# Shaping a minibinder against a bacterial thioesterase domain

Our target was a thioesterase domain-containing protein from Pseudomonadota, and the sequence we used may represent just one domain of it. The site combined a helical surface, a neighbouring strand and the loops around them.

The target sequence was: MKADERHLNPLGGVHGGFAATVLDSVTGCAVHSMLEAGVGYGTIDLNIKMCRPIPQNVELLATGNVINLSKNLGISEGKIVDENGKIYAYASATCMIIRK

We began with this 91-residue minibinder: HPPKQKLGTIEILIKEEDGIKTLIFILLITEEIWKEIKKFINEYKKLRETAKLKKVTDNRYDIIIESKDETIFELADEIVEEINEVIDVLQ

The binder's first strand paired with the target's backbone at Asn57, Leu60 and Ala62, while its third helix lay along the target helix bearing Phe18, Thr21, Ser25 and His32. Each step changed the best design so far, which I'll call the template. Every structure, gain, loss and neutral result here was a computational estimate rather than a measurement.

## 1. N84H

We looked first at N84H, and the predicted call was reduced binding. Asn84, on the binder's third helix, had rested against the target's His32 and hydrogen-bonded to it. Histidine also reached the target's Cys29 and Tyr41, but made no hydrogen bond. In this setting, broader contact apparently did not repay the lost bond, and we kept the starting design.

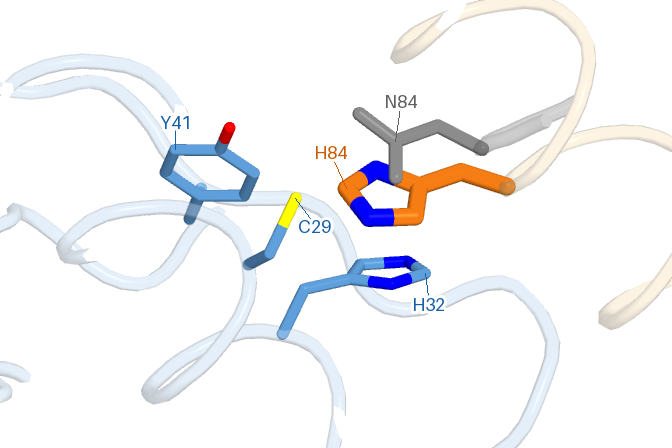
N84H is shown with the old side chain in gray, the new one in orange, and target residues Cys29, His32 and Tyr41 in blue. Only one of the repeated predictions is pictured each time, with dashes for its possible hydrogen bonds; the description keeps to bonds found in a majority of the models.

## 2. I72L/A76L

We computed I72L/A76L against the template, and the outcome was negative for binding. Both positions lay on the third helix, where residue 72 made no steady target contact before or after. Leu76 settled against the target's Thr21, which alanine had only grazed, but the binder's Phe73 lost its hold on that same threonine. The pair may simply have traded away a more useful contact.

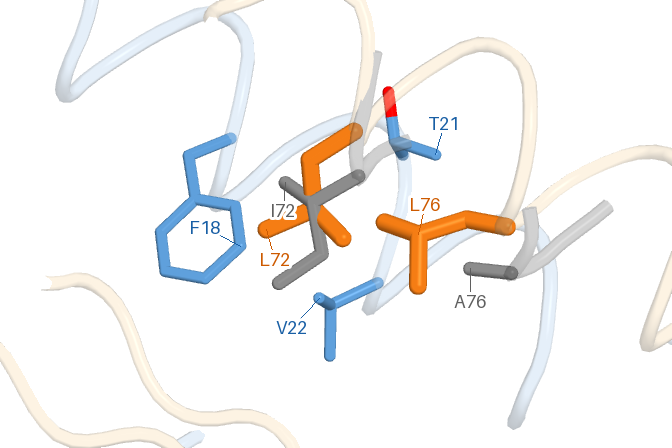
I72L/A76L is shown with the target's Phe18, Thr21 and Val22.

## 3. A76L/D88E

In our screen, A76L/D88E was predicted to weaken binding. Leu76 met the target's Val22 and Ser25, while Glu88, farther along the helix, gave up aspartate's light contacts around the target's His32 and Gly38. The binder shifted, gaining contacts with the target's His15 and Val58 but losing first-strand packing against Val22, Cys29 and Thr63. That disturbance may explain the result, though we could not assign it to either change.

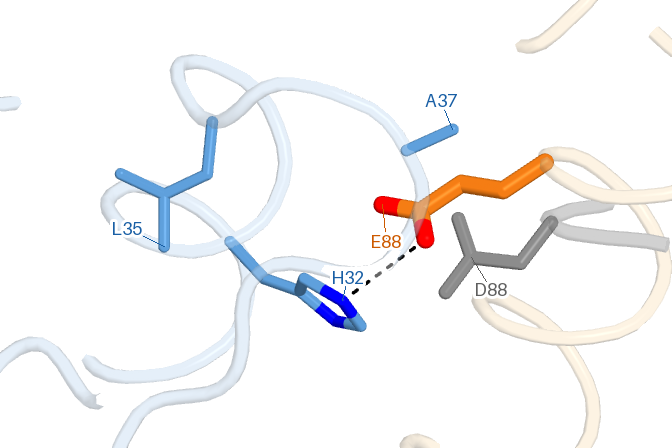
D88E is shown near the target's His32, Leu35 and Ala37, with the old binder laid onto the new pose.

## 4. A76H/N84H

Next we looked at A76H/N84H, and the prediction was enhanced binding. Where alanine had barely reached the target's Thr21, His76 lay against it and hydrogen-bonded to Ser25. His84 contacted the target's Cys29, His32 and Tyr41 as in step 1, but now hydrogen-bonded to the latter two.

Histidine offers a flat ring for packing and nitrogens for hydrogen bonding, a plausible match for this partly polar surface. Since N84H alone had fared worse, adding His76 made the difference, although we never saw it paired with Asn84. This design became the template.

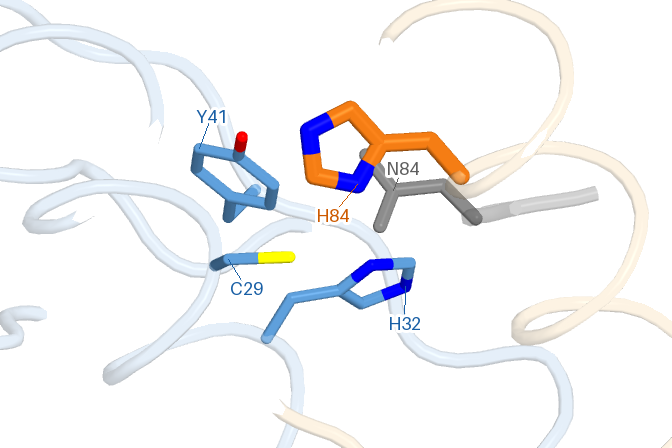
N84H is shown among the target's Cys29, His32 and Tyr41.

## 5. H76L

Computed against the new template, H76L came out strongly negative for binding. Leucine kept the contact with the target's Thr21 and added Val22, but could not hydrogen-bond to Ser25. The binder's Val80 also lost contact with that serine, and its Asp77 came close to the target's like-charged Asp24. This single change suggested that hydrophobic packing was a poor substitute for histidine's polar ring.

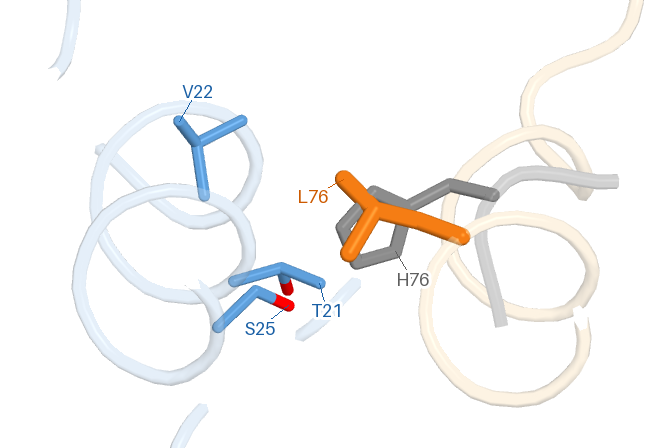
H76L is shown beside the target's Thr21, Val22 and Ser25.

## 6. H76M/D88E

H76M/D88E was predicted to weaken binding greatly. Methionine, like leucine, touched the target's Thr21 and Val22 without bonding to Ser25. In the template, Asp88 had made a backbone hydrogen bond with the target's Gly38, whereas Glu88 merely leaned on it. Both changes exchanged a hydrogen bond for packing, so either could have contributed.

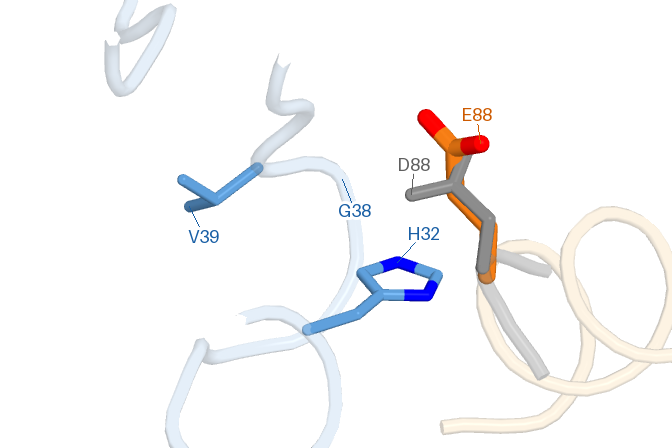
D88E is shown with the target's His32, Gly38 and Val39.

## 7. L28D/I72L

We then looked at L28D/I72L, where the predicted call was reduced binding. Position 28, on the binder's second strand, had no steady target contact in either form, and Leu72 only brushed the target's Phe18. Elsewhere, the third helix lost Val80's contact with the target's Ser25, along with hydrogen bonds to His32 and Gly38. The cost seemed indirect, perhaps arising from how the helix was seated.

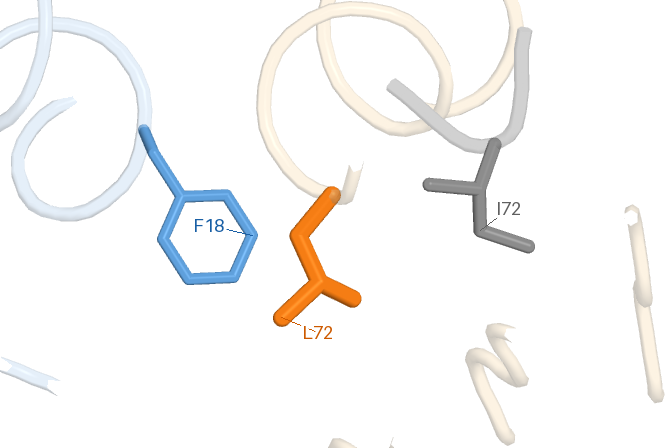
I72L is shown near the target's Phe18, with the old binder laid onto the new pose.

## 8. I72L

We computed I72L on its own, and the outcome was negative for binding. Leucine packed against the target's Phe18, where isoleucine had made no steady contact. Yet the binder's Val80 again left the target's Ser25, and Asp88 lost its backbone bond to the target's Gly38. A new contact at one end of the helix apparently came at the expense of those farther along.

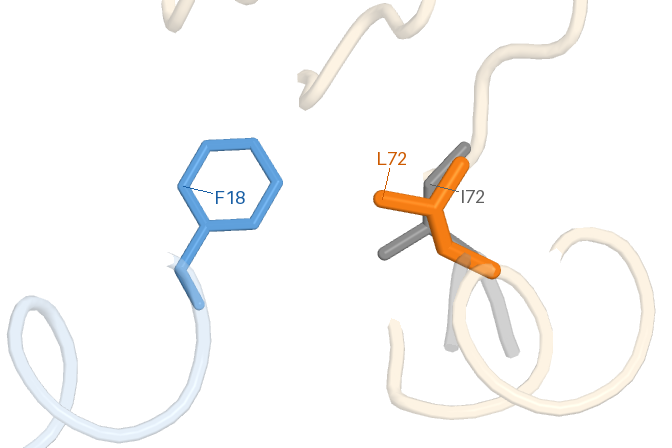
I72L is shown beside the target's Phe18.

## 9. H76L/D88E

In our screen, H76L/D88E was predicted to weaken binding severely. The template's His76 and Asp88 had hydrogen-bonded to the target's Ser25 and Gly38, respectively. The variant could not be placed on the target with confidence, so we had no reliable new contacts to interpret. The direction did agree with steps 5 and 6.

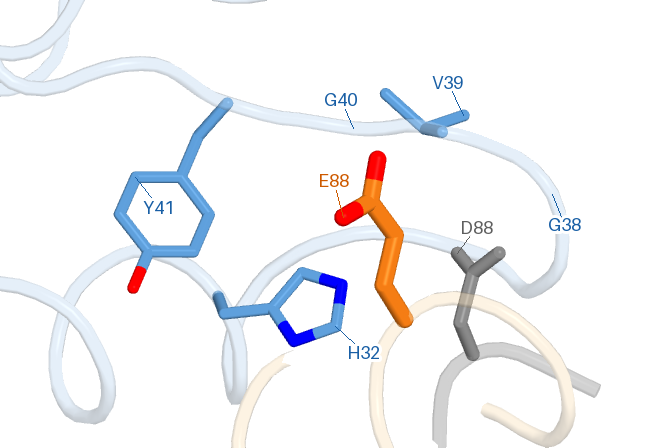
D88E is shown with the target's His32, Gly38, Val39, Gly40 and Tyr41.

## 10. V80T

We looked at V80T, and the prediction was sharply reduced binding. Val80, midway along the third helix, had rested on the target's Ser25. Threonine, similar in size but carrying a hydroxyl, hydrogen-bonded to that serine instead. Meanwhile, the binder's His84 and Asp88 lost their bonds to the target's His32 and Gly38. With His76 already partnering the serine, a nonpolar neighbour may have suited it better than another hydrogen-bonding group.

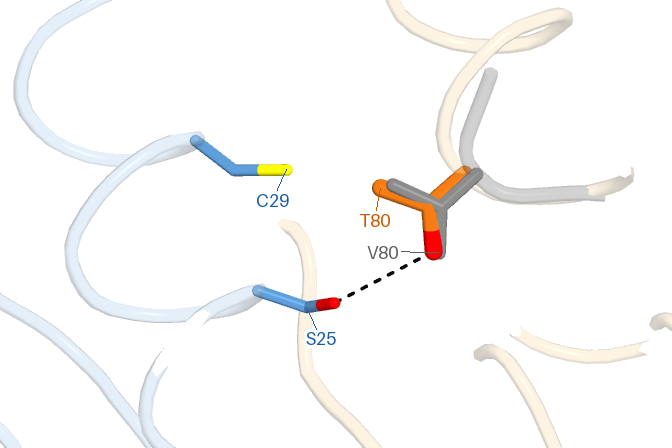
V80T is shown against the target's Ser25 and Cys29.

## 11. F73S

Computed against the template, F73S was negative for binding. Phe73, early in the third helix, had covered the target's Gly17, Phe18 and Thr21, while the small serine scarcely reached Thr21. The helix also lost hydrogen bonds to the target's His32, Gly38 and Tyr41, and new first-strand contacts did not compensate. The aromatic ring probably both covered this patch and helped position the helix.

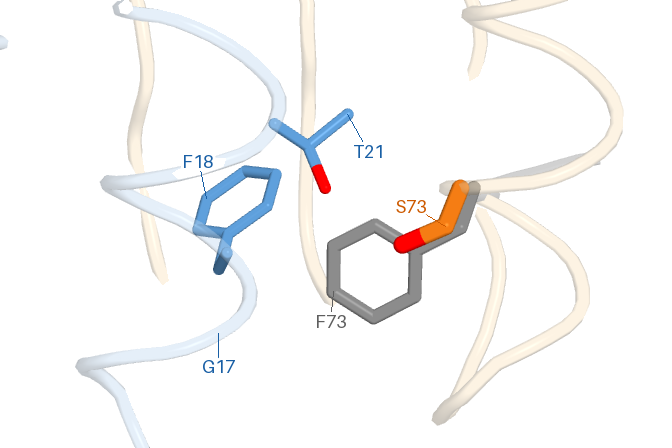
F73S is shown with the target's Gly17, Phe18 and Thr21.

## 12. G8I/D88S

G8I/D88S was predicted to strengthen binding. Gly8, in the loop before the binder's first strand, had lightly touched the target's Cys29 and Ser33, whereas Ile8 made a backbone hydrogen bond to Ser33. Ser88 kept the backbone bond with the target's Gly38 and added a hydrogen bond to His32. The binder's Glu16 also gained one to the target's His15.

Isoleucine may have steadied a flexible loop, and serine's short hydroxyl side chain may have fitted well beside the histidine. Neither change was tested alone, and both went into the template.

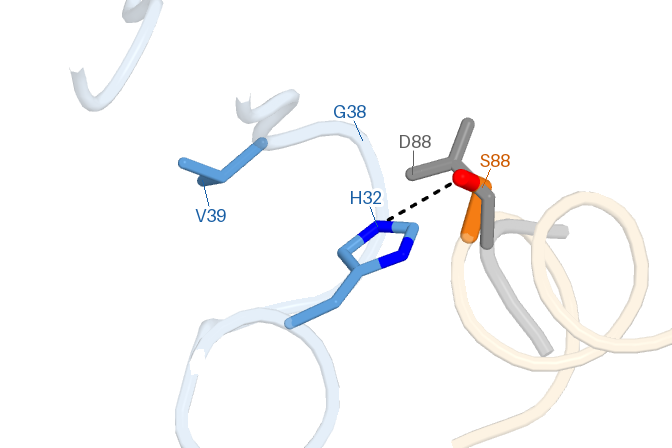
D88S is shown near the target's His32, Gly38 and Val39.

## 13. D77S

We looked next at D77S, and the predicted call was essentially unchanged binding. Neither aspartate nor serine at this third-helix position made steady contact with the target. The charge apparently mattered little in this template, which kept Asp77.

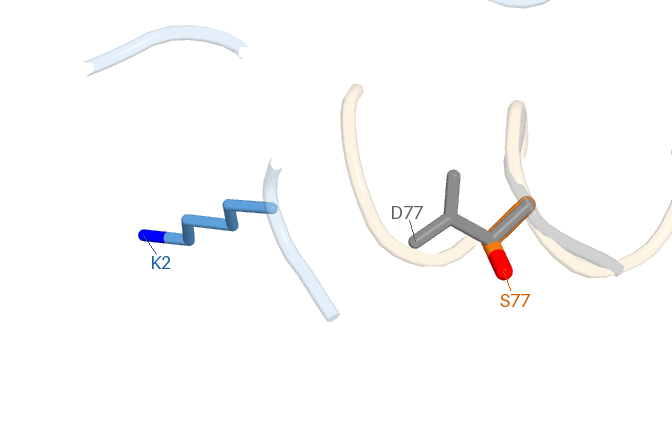
D77S is shown with the target's Lys2.

## 14. I10Y/E70L

We computed I10Y/E70L, and the outcome was strongly negative for binding. On the first strand, Tyr10 retained isoleucine's contact with the target's Cys29 and added a hydrogen bond to the backbone of Ser25. Position 70, on the third helix, had no steady target contact either way. The binder shifted, and its Ile8 and Glu16 lost their bonds to the target's Ser33 and His15. Tyrosine's bulk was a plausible cause, but we could not exclude a contribution from E70L.

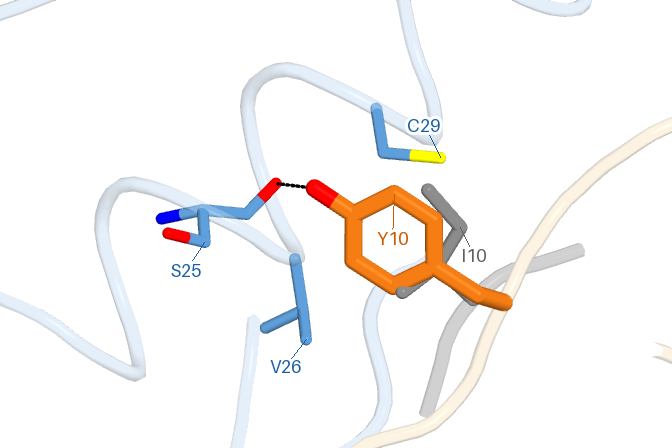
I10Y is shown beside the target's Ser25, Val26 and Cys29.

## 15. E16P/H84F

In our screen, E16P/H84F was predicted to weaken binding greatly. Glu16, on the first strand, had bonded to the target's His15 and paired with the backbone of Asn57, while His84 had bonded to the target's His32 and Tyr41. No trustworthy placement emerged for the variant, leaving us only chemistry to reason from. Proline lacks the backbone amide hydrogen used in strand pairing, and phenylalanine lacks histidine's nitrogens, so either change could have been costly.

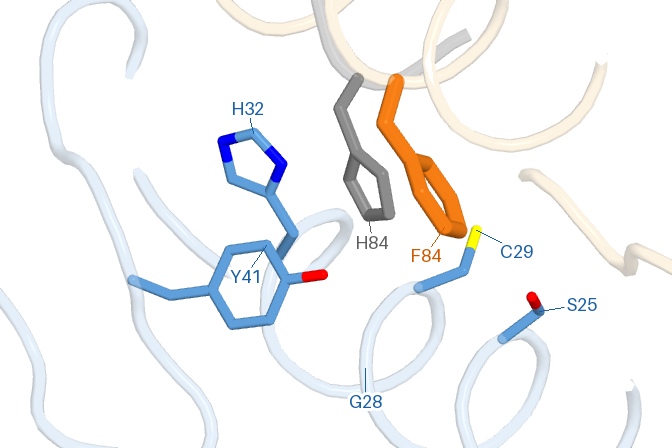
H84F is shown near the target's Cys29, His32 and Tyr41, with the variant laid onto the earlier design's pose.

## 16. K21M

We looked at K21M, and the prediction was enhanced binding. In the template, Lys21 on the second strand only skimmed the target's Phe18, whereas methionine packed against it. A flexible, uncharged side chain was probably a better companion for that aromatic ring. Nearby contacts rearranged too: the binder's Glu16 and Asp18 gained hydrogen bonds around the target's Asn57 and Val58, while packing on Asn57 and the bond to His15 fell away. We carried Met21 into the template.

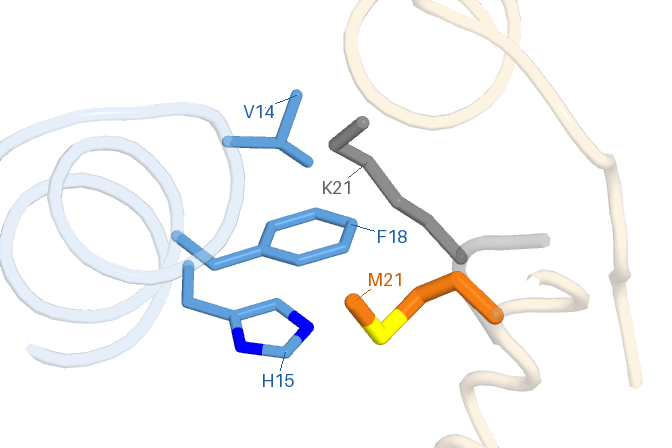
K21M is shown with the target's Val14, His15 and Phe18.

## 17. I72L/H76L

Computed against that template, I72L/H76L was negative for binding. Leu72 gained only a glancing contact with the target's Phe18. Leu76 stayed on the target's Thr21 but lacked the bond to Ser25, and the binder's Phe73 lost Thr21, as in step 2. Each change had fared worse alone on an earlier template, and combining them brought no rescue.

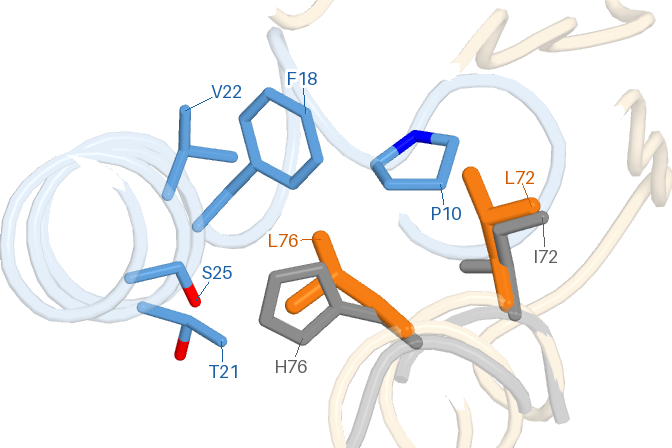
I72L/H76L is shown with the target's Phe18, Thr21, Val22 and Ser25.

## 18. I8G/H76L

I8G/H76L was predicted to weaken binding severely. Restoring Gly8 removed the backbone bond to the target's Ser33, and Leu76 spread across the target's Phe18, Thr21 and Val22 without bonding to Ser25. The binder shifted and, despite some new contacts, its His84 lost packing on the target's Cys29 and the bond to His32. Giving up polar anchors in both loop and helix probably let it slide, and we left the template as it was.

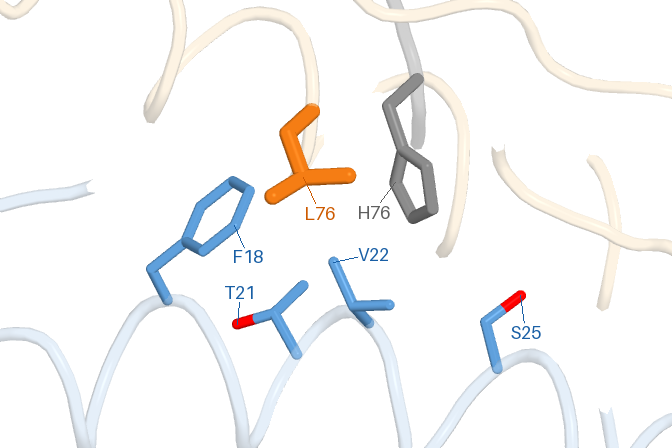
H76L is shown among the target's Phe18, Thr21, Val22 and Ser25.

## What this target wanted from a binder

The best design came from step 16 and carried G8I/K21M/A76H/N84H/D88S. It was predicted to bind far better than the starting design, with a confidently modelled interface.

Its sequence was: HPPKQKLITIEILIKEEDGIMTLIFILLITEEIWKEIKKFINEYKKLRETAKLKKVTDNRYDIIIESKDETIFELHDEIVEEIHEVISVLQ

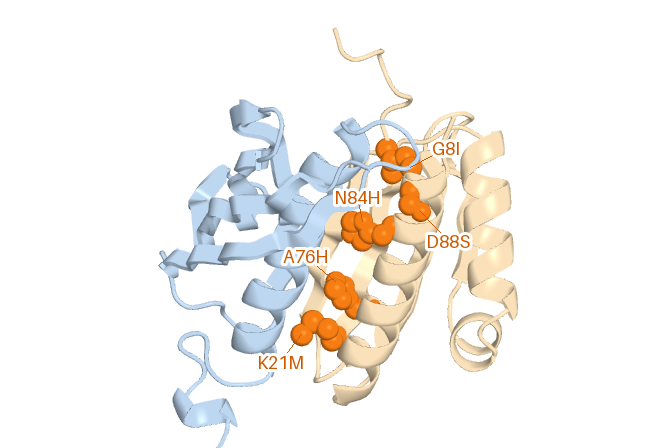
The whole final complex is shown with the target in pale blue, the binder in pale orange and the side chains that differ from the start as orange spheres.

The predictions favored a binder whose first strand paired with the target's backbone between Asn57 and Ala62, with the binder's Ile10, Ile12 and Ile14 supplying nonpolar packing. Around the target's Phe18, they favored hydrophobic company from Met21, Leu23 and the aromatic Phe73.

Along the third helix, they favored alternating chemistry: histidine at 76 to hydrogen-bond with the target's Ser25, nonpolar valine at 80, and, provided His76 was present, histidine at 84 to bond with the target's His32 and Tyr41. The binder's Ile8 and Ser88 were favored as a pair, making backbone hydrogen bonds to the target's Ser33 and Gly38.

They disfavored leucine at binder positions 72 and 76, serine at 73 and threonine at 80. Tyr10, Pro16, Met76, Phe84 and Glu88 also looked like choices to avoid, though each appeared only alongside another change. Above all, the predictions favored new contacts that left the third helix's hydrogen bonds to the target in place.